The target is a nucleotidyltransferase, or possibly one domain of it. Its site combines a helical surface of nonpolar and basic side chains with strands and loops rich in acidic ones.

Target sequence: MISFLKQFKKNLQKKYKIQKAILFGSRARGDWLLTSDIDIILVSDDFASIPFRRRMADVLQYWNEDIDIEILCYTPAEFKRKKKEIGVVRQAVKEGVVI

Starting 78-residue minibinder: QEIYTPEERAVFDRGAALFRAIVARRASLPARERGRLINDAALELQERVDPGLSDRDSEVMTFGQRDVRQEIRRRAAQ

Here is the predicted structure of the unmutated complex.
């Protein structure tokens, strides 16, 4: 699991300066099922010029595994703010694994 | 996390409803193919229906879609 996530991050680096990647959710907690999605946060300044809902579609083109994945893409400024607010990002920082 | 305004809650619920409809039509596809098609369809539909959404509202809509995705995965594990 971690090795193909590192390969995914490596492929993304061809286009995006990925400053942080965090695996979170059930797969990070260890309570996942075979049907569980992979949940990832990506942080990059290069997302600043891209509307939020477009970001996942753009990066998903680099995902080549037959596993469902959900990707939340933030700029460093957005991530810094979001990790202080109650919500998905704060929970991901608490339970997540940096890739 | 009940920090959604009534307007934001409506955006969340609309995202959930749209995503549920899109997923239902594509449930039998392989996960990789299904994921791309569902996300592309959701993006196209959102842009057509709500072309002026702010980044905040887009995020809220995405979390509505995520809520449905988590529910579907939970039920599939039963």
């Amino acid at each position: 699991m971690i090795s193909f996530l590192k390969q995914f991050k490596k492929n993304l680096q061809k286009k995006y300066k990925i400053q942080k990647a965090i695996l979170f959710g059930s797969r990070a907690r260890g309570d996942w099922l075979l049907t569980s999605d992979i949940d990832i946060i990506l942080v990059s300044d290069d997302f600043a010029s891209i509307p939020f809902r477009r970001r996942m579609a753009d990066v998903l083109q680099y995902w080549n595994e037959d596993i469902d994945i959900e990707i939340l893409c933030y700029t460093p400024a957005e991530f810094k703010r979001k990790k202080k607010e109650i919500g998905v990002v704060r929970q991901a920082v608490k339970e997540g694994v940096v890739i | 996390q009940e920090i959604y305004t009534p307007e934001e809650r409506a955006v969340f619920d609309r995202g959930a409803a749209l995503f549920r409809a899109i997923v239902a039509r594509r449930a039998s596809l392989p996960a990789r193919e299904r994921g791309r098609l569902i996300n592309d369809a959701a993006l196209e539909l959102q842009e057509r229906v709500d072309p002026g959404l702010s980044d905040r509202d887009s995020e809220v809509m995405t979390f509505g879609q995520r809520d449905v995705r988590q529910e579907i995965r939970r039920r599939a594990a039963q």

All structures and binding effects here come from computation, not experiment. Each candidate is compared with the reference, the best design so far, and carries several mutations whose effects cannot be cleanly separated.

## Candidate 1

If I introduce E2→Q/A27→S/A31→T, does predicted binding go down?

Result: No, it holds about steady, and the starting design remains the reference. Binder Q2 reaches target G87, but T31 gives up alanine's backbone hydrogen bond to target D66 and packing on I67, only grazing D68. Gains and losses may cancel.

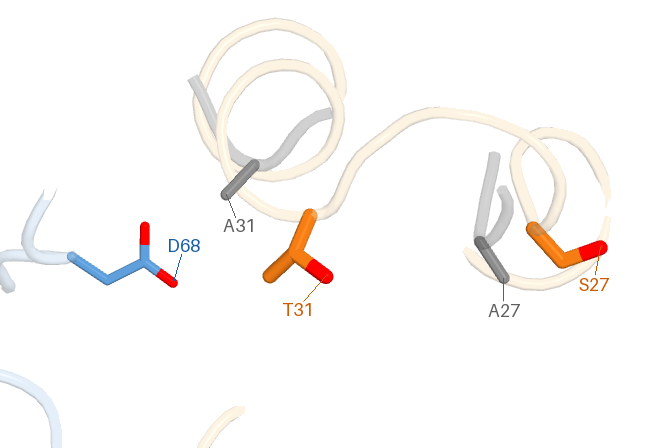
A31→T/A27→S near target D68, old binder overlaid on the new pose, with old side chains gray, new ones orange and target residues blue. Only one of the repeated predictions is pictured each time, with dashes for its possible hydrogen bonds; the description keeps to bonds found in a majority of the models.

## Candidate 2

Before I order A31→S/R36→L/Q46→M, is it predicted to hurt binding?

Result: Yes, badly. In the reference, binder A31 and R36 hydrogen-bond to target D66 and W63, while Q46 lies against target R53. Leucine lacks arginine's side-chain donors, which may matter, but the candidate has no reliable pose to inspect.

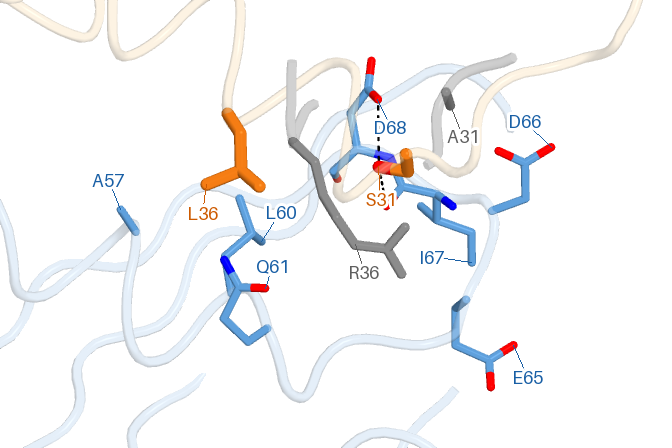
A31→S/R36→L with target L60 and E65 to D68.

## Candidate 3

How does E47→D/D55→F/R73→D affect computed affinity?

Result: It decreases, and the pose is uncertain. Binder E47 pairs with target R54 in the reference, D55 hydrogen-bonds to the target F52 backbone, and R73 pairs with target D37 and D68. Aspartate at 73 plausibly turns attraction into repulsion.

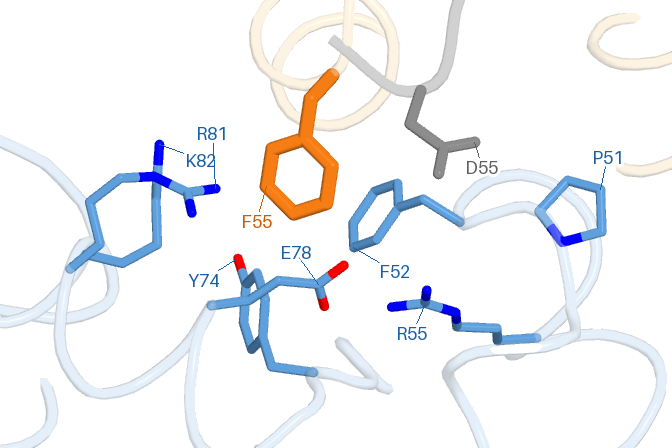
D55→F with target F52, R55 and E78.

## Candidate 4

Would E47→P/T62→L/R66→K hurt the binder's modelled grip?

Result: Yes, it would weaken, with no dependable pose. Proline may disrupt the binder's second helix, leucine may crowd target F52 where threonine fits, and lysine may not reproduce arginine's bridging of target D39 and E70.

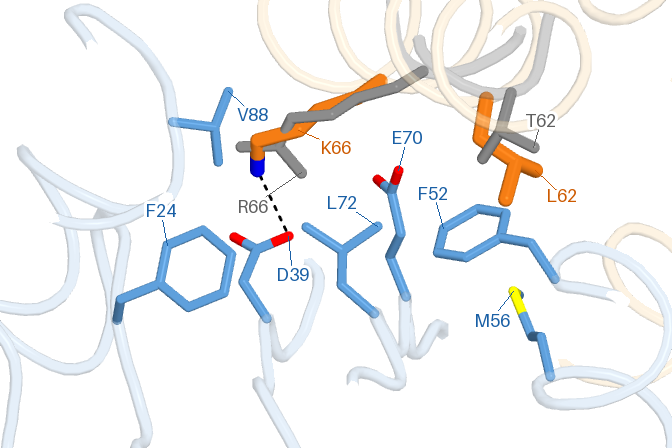
R66→K/T62→L with target D39, F52 and E70.

## Candidate 5

If I introduce L18→E/Q70→H/R73→H, does predicted binding drop?

Result: No, it rises sharply, and this becomes the reference. Binder H70 hydrogen-bonds to target D37, where glutamine only brushed D39. H73 keeps arginine's bond to the target T35 backbone and replaces its salt bridges with packing on D37 and D68 and a hydrogen bond to D68. Compact hydrogen-bond donors seem to suit this acidic patch. Binder E18 makes no lasting contact.

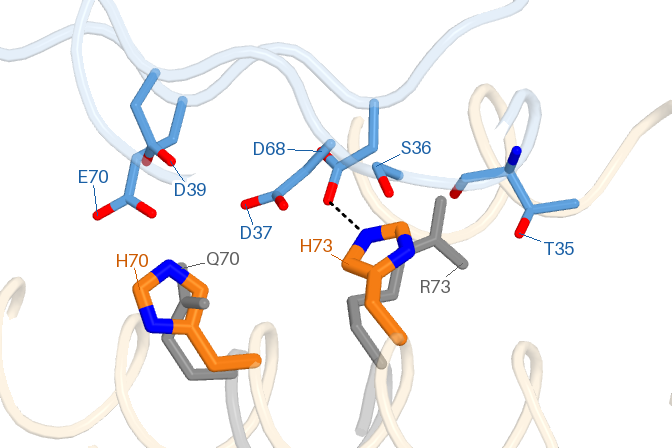
R73→H/Q70→H with target T35, D37 and D68.

## Candidate 6

Before I order R26→L/G35→A/I38→L, is binding expected to suffer?

Result: Yes, it suffers. Binder L38 loses isoleucine's packing on target D68, A35 only skims the surface, and position 26 stays out of contact. Binder N39 also loses its bond to the target I69 backbone, and L43 leaves target A57 and L60, suggesting a less well seated helix.

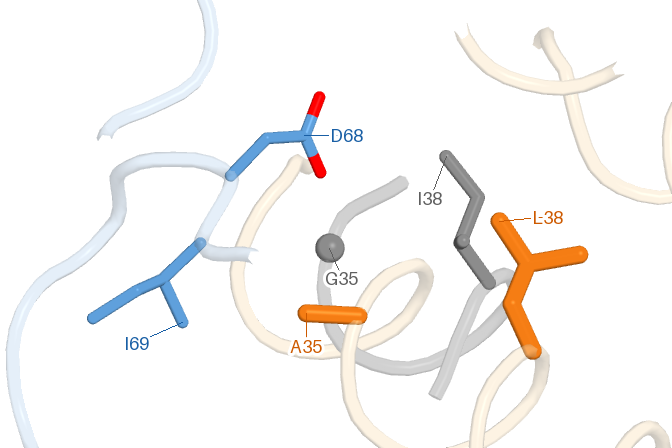
G35→A/I38→L near target D68 and I69, old binder overlaid on the new pose.

## Candidate 7

What does F12→Y/E33→S/N39→M do to computed affinity?

Result: It increases, giving a new reference. Binder M39 trades asparagine's hydrogen bond for broader packing on target L60, W63, D66 and D68, as a long, flexible, nonpolar side chain can. Binder S33 now touches target D66, perhaps because the repelling glutamate is gone. Y12 has no steady contact.

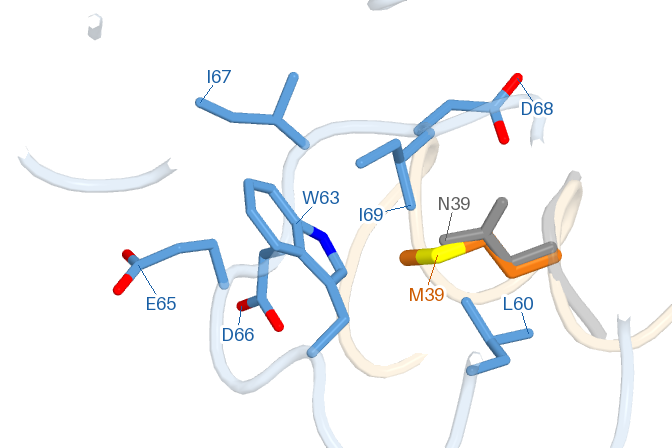
N39→M with target L60, W63, D66 and D68.

## Candidate 8

Would S33→F/R66→L/A77→L weaken the modelled grip?

Result: Yes, greatly. Binder L66 packs on target E70 and V88 but cannot make arginine's salt bridges to D39 and E70, a likely cost. Binder F33 loses touch with target D66, while L77 meets target L33 just as alanine does.

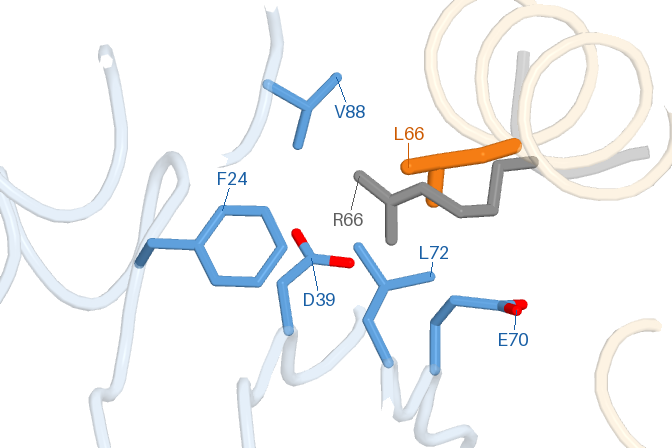
R66→L with target D39, E70 and V88.

## Candidate 9

If I introduce S33→H/R36→K/L43→M, does predicted binding go down?

Result: Yes, steeply. Binder K36 loses arginine's salt bridge to target D66 and bonds to the W63 and E65 backbone, and H33 hardly reaches D66. Binder M43 retains leucine's partners, target M56, A57 and L60, so the loosened hold on the acidic loop is the likelier cause.

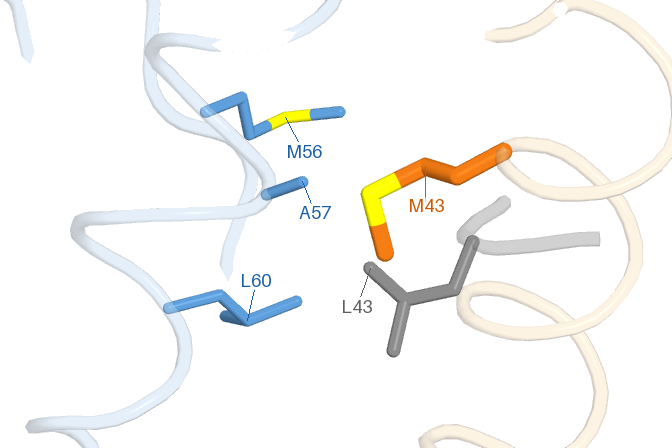
L43→M with target M56, A57 and L60.

## Candidate 10

Before I order R32→Q/E47→R/R69→F, is it predicted to hurt?

Result: Yes, severely, and no trustworthy pose emerges. The mutations remove the charges that pair binder R32 with target D66 and binder R69 with target D68 and E70. Arginine at 47 may also repel target R54.

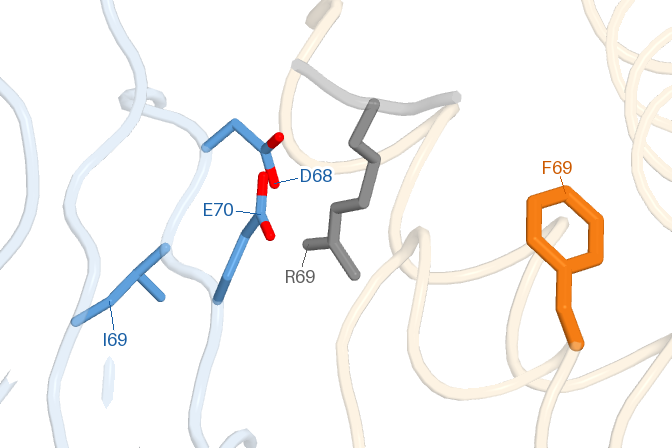
R69→F with target D68, I69 and E70, overlaid on the earlier design's pose.

## Candidate 11

How does computed affinity respond to E2→F/M39→I/E47→D?

Result: It decreases. Binder I39, shorter and branched, keeps target L60 and D68 but misses W63 and D66. Binder F2 packs on target I86 and G87 without glutamate's bond to the V88 backbone. These losses apparently outweigh a new salt bridge from binder D47 to target R54.

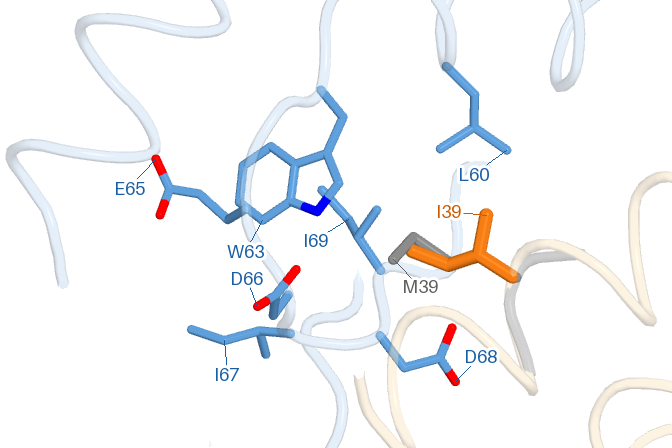
M39→I with target L60, W63, D66 and D68.

## Candidate 12

Would E2→Y/S33→G/E59→M hurt the modelled grip?

Result: Yes, considerably, leaving the pose unresolved. In the reference, binder E59 packs on target F52, hydrogen-bonds to Y74 and pairs with K82. Methionine could keep the packing but hardly the polar bonds. Binder contacts from positions 2 and 33 are also at risk.

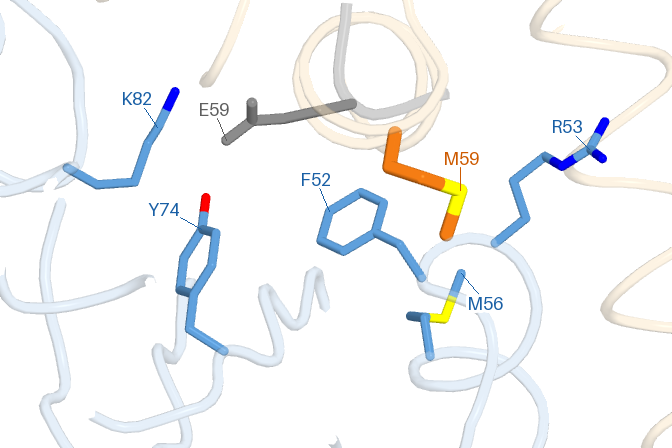
E59→M with target F52, Y74 and K82.

## Candidate 13

If I introduce G35→A/I38→L/S58→A, does predicted binding fall?

Result: No, it goes up, and this becomes the reference. Binder A35 packs on target D66, I67 and D68, where glycine makes only glancing contact, and L38 holds on to D68. Binder A58 adds target F52 to serine's contact with R53. Small methyl groups may fill gaps while favoring helix. Candidate 6 shares G35→A/I38→L yet fares worse, so the background or the third mutation matters.

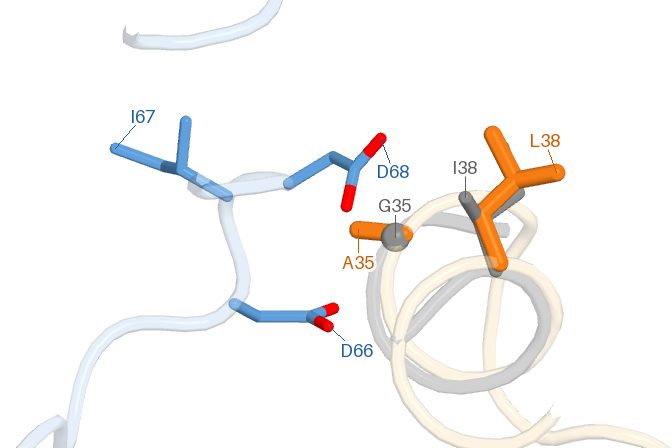
G35→A/I38→L with target D66, I67 and D68.

## Candidate 14

Before I order L38→E/R56→G/E59→A, is binding expected to suffer?

Result: Yes, heavily, and the pose is unreliable. Glycine removes binder R56's like charge near target K82 but may destabilize the helix. Binder E38 would put an acid beside target D68, and A59 lacks glutamate's means of bonding to target Y74 and K82.

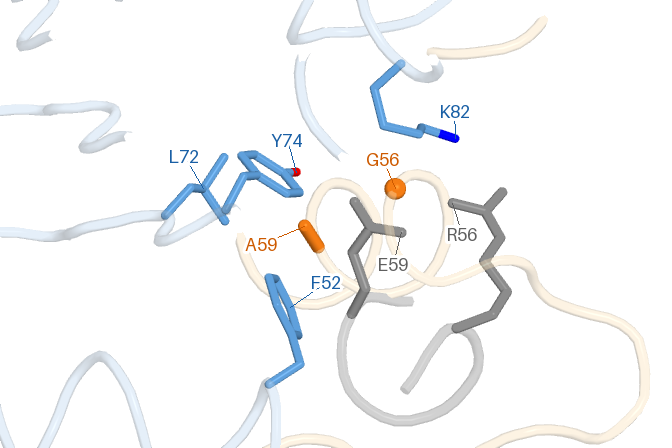
E59→A/R56→G with target F52, Y74 and K82.

## Candidate 15

What is the effect of R34→L/E47→D/A58→V on computed affinity?

Result: It decreases. Binder V58 touches target F52 and R53 as alanine does, but binder D55 loses its bond to the F52 backbone, perhaps displaced by the bulkier neighbor. Neither L34 nor D47 steadily contacts the target.

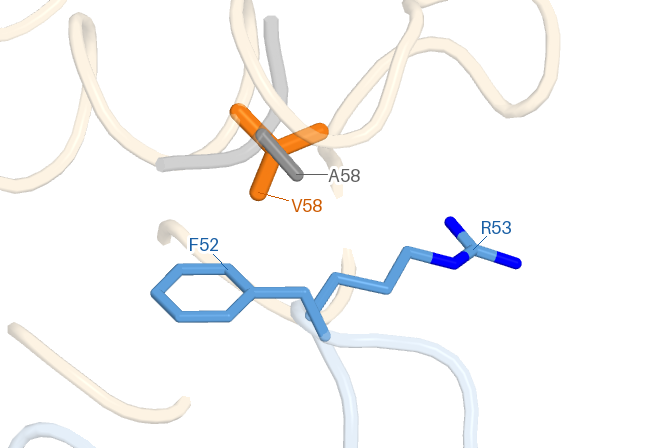
A58→V with target F52 and R53.

## Candidate 16

Would Q1→E/E2→R/M39→A weaken the modelled grip?

Result: Yes, greatly. Binder A39 is too short to reach target L60 and W63, and R2 loses glutamate's packing and bond to the target V88 backbone. Both losses probably count, while position 1 stays marginal.

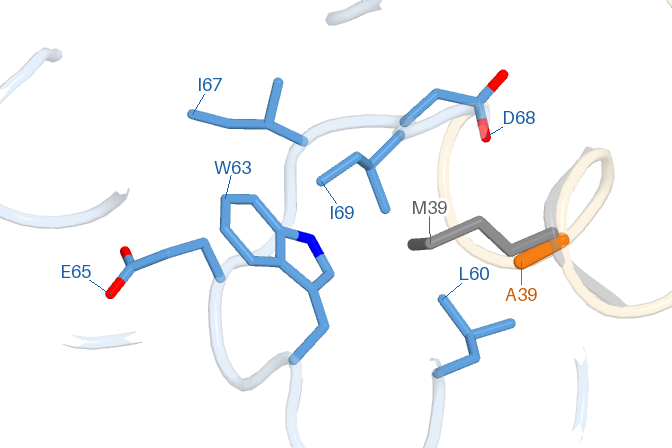
M39→A with target L60, W63 and D68.

## What the target wants

The best design is candidate 13, which also carries the mutations of candidates 5 and 7. It has a confident modelled interface and is predicted to bind far better than the start.

Final sequence: QEIYTPEERAVYDRGAAEFRAIVARRASLPARSRARLLMDAALELQERVDPGLSDRDAEVMTFGQRDVRHEIHRRAAQ

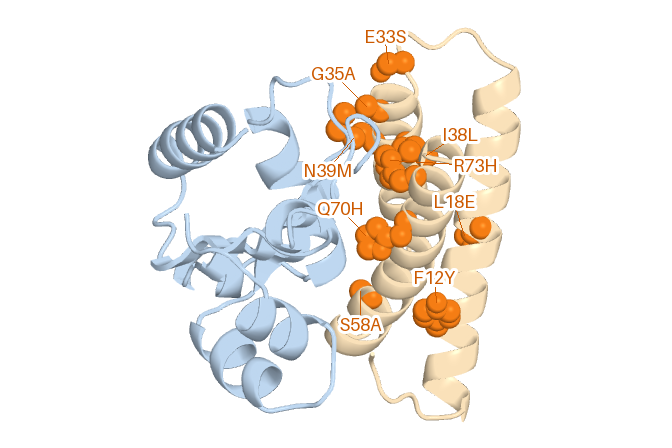
The final complex, target pale blue and binder pale orange, with side chains changed from the start as orange spheres.

The predictions favor arginines at binder 66 and 69 and histidines at 70 and 73, facing target D37, D39, D68 and E70. Along the target's W63 to D68 loop, they favor serine at binder 33, alanine at 35 and arginine at 36.

The nonpolar surface suits a long methionine at binder 39 against target L60 and W63, leucine at 43 against M56 and A57, and a small alanine at 58 against F52. Binder F63, never varied, covers target L72 and V88. Glutamates suit binder 59, for target Y74 and K82, and binder 2, for the V88 backbone.

The predictions argue against acids facing the acidic patch, nonpolar replacements at binder 59, 66 or 69, lysine at 36 or 66, shorter side chains at 39, and extra bulk at 33 or 58. Each of these preferences is inferred from mutations tested in combination.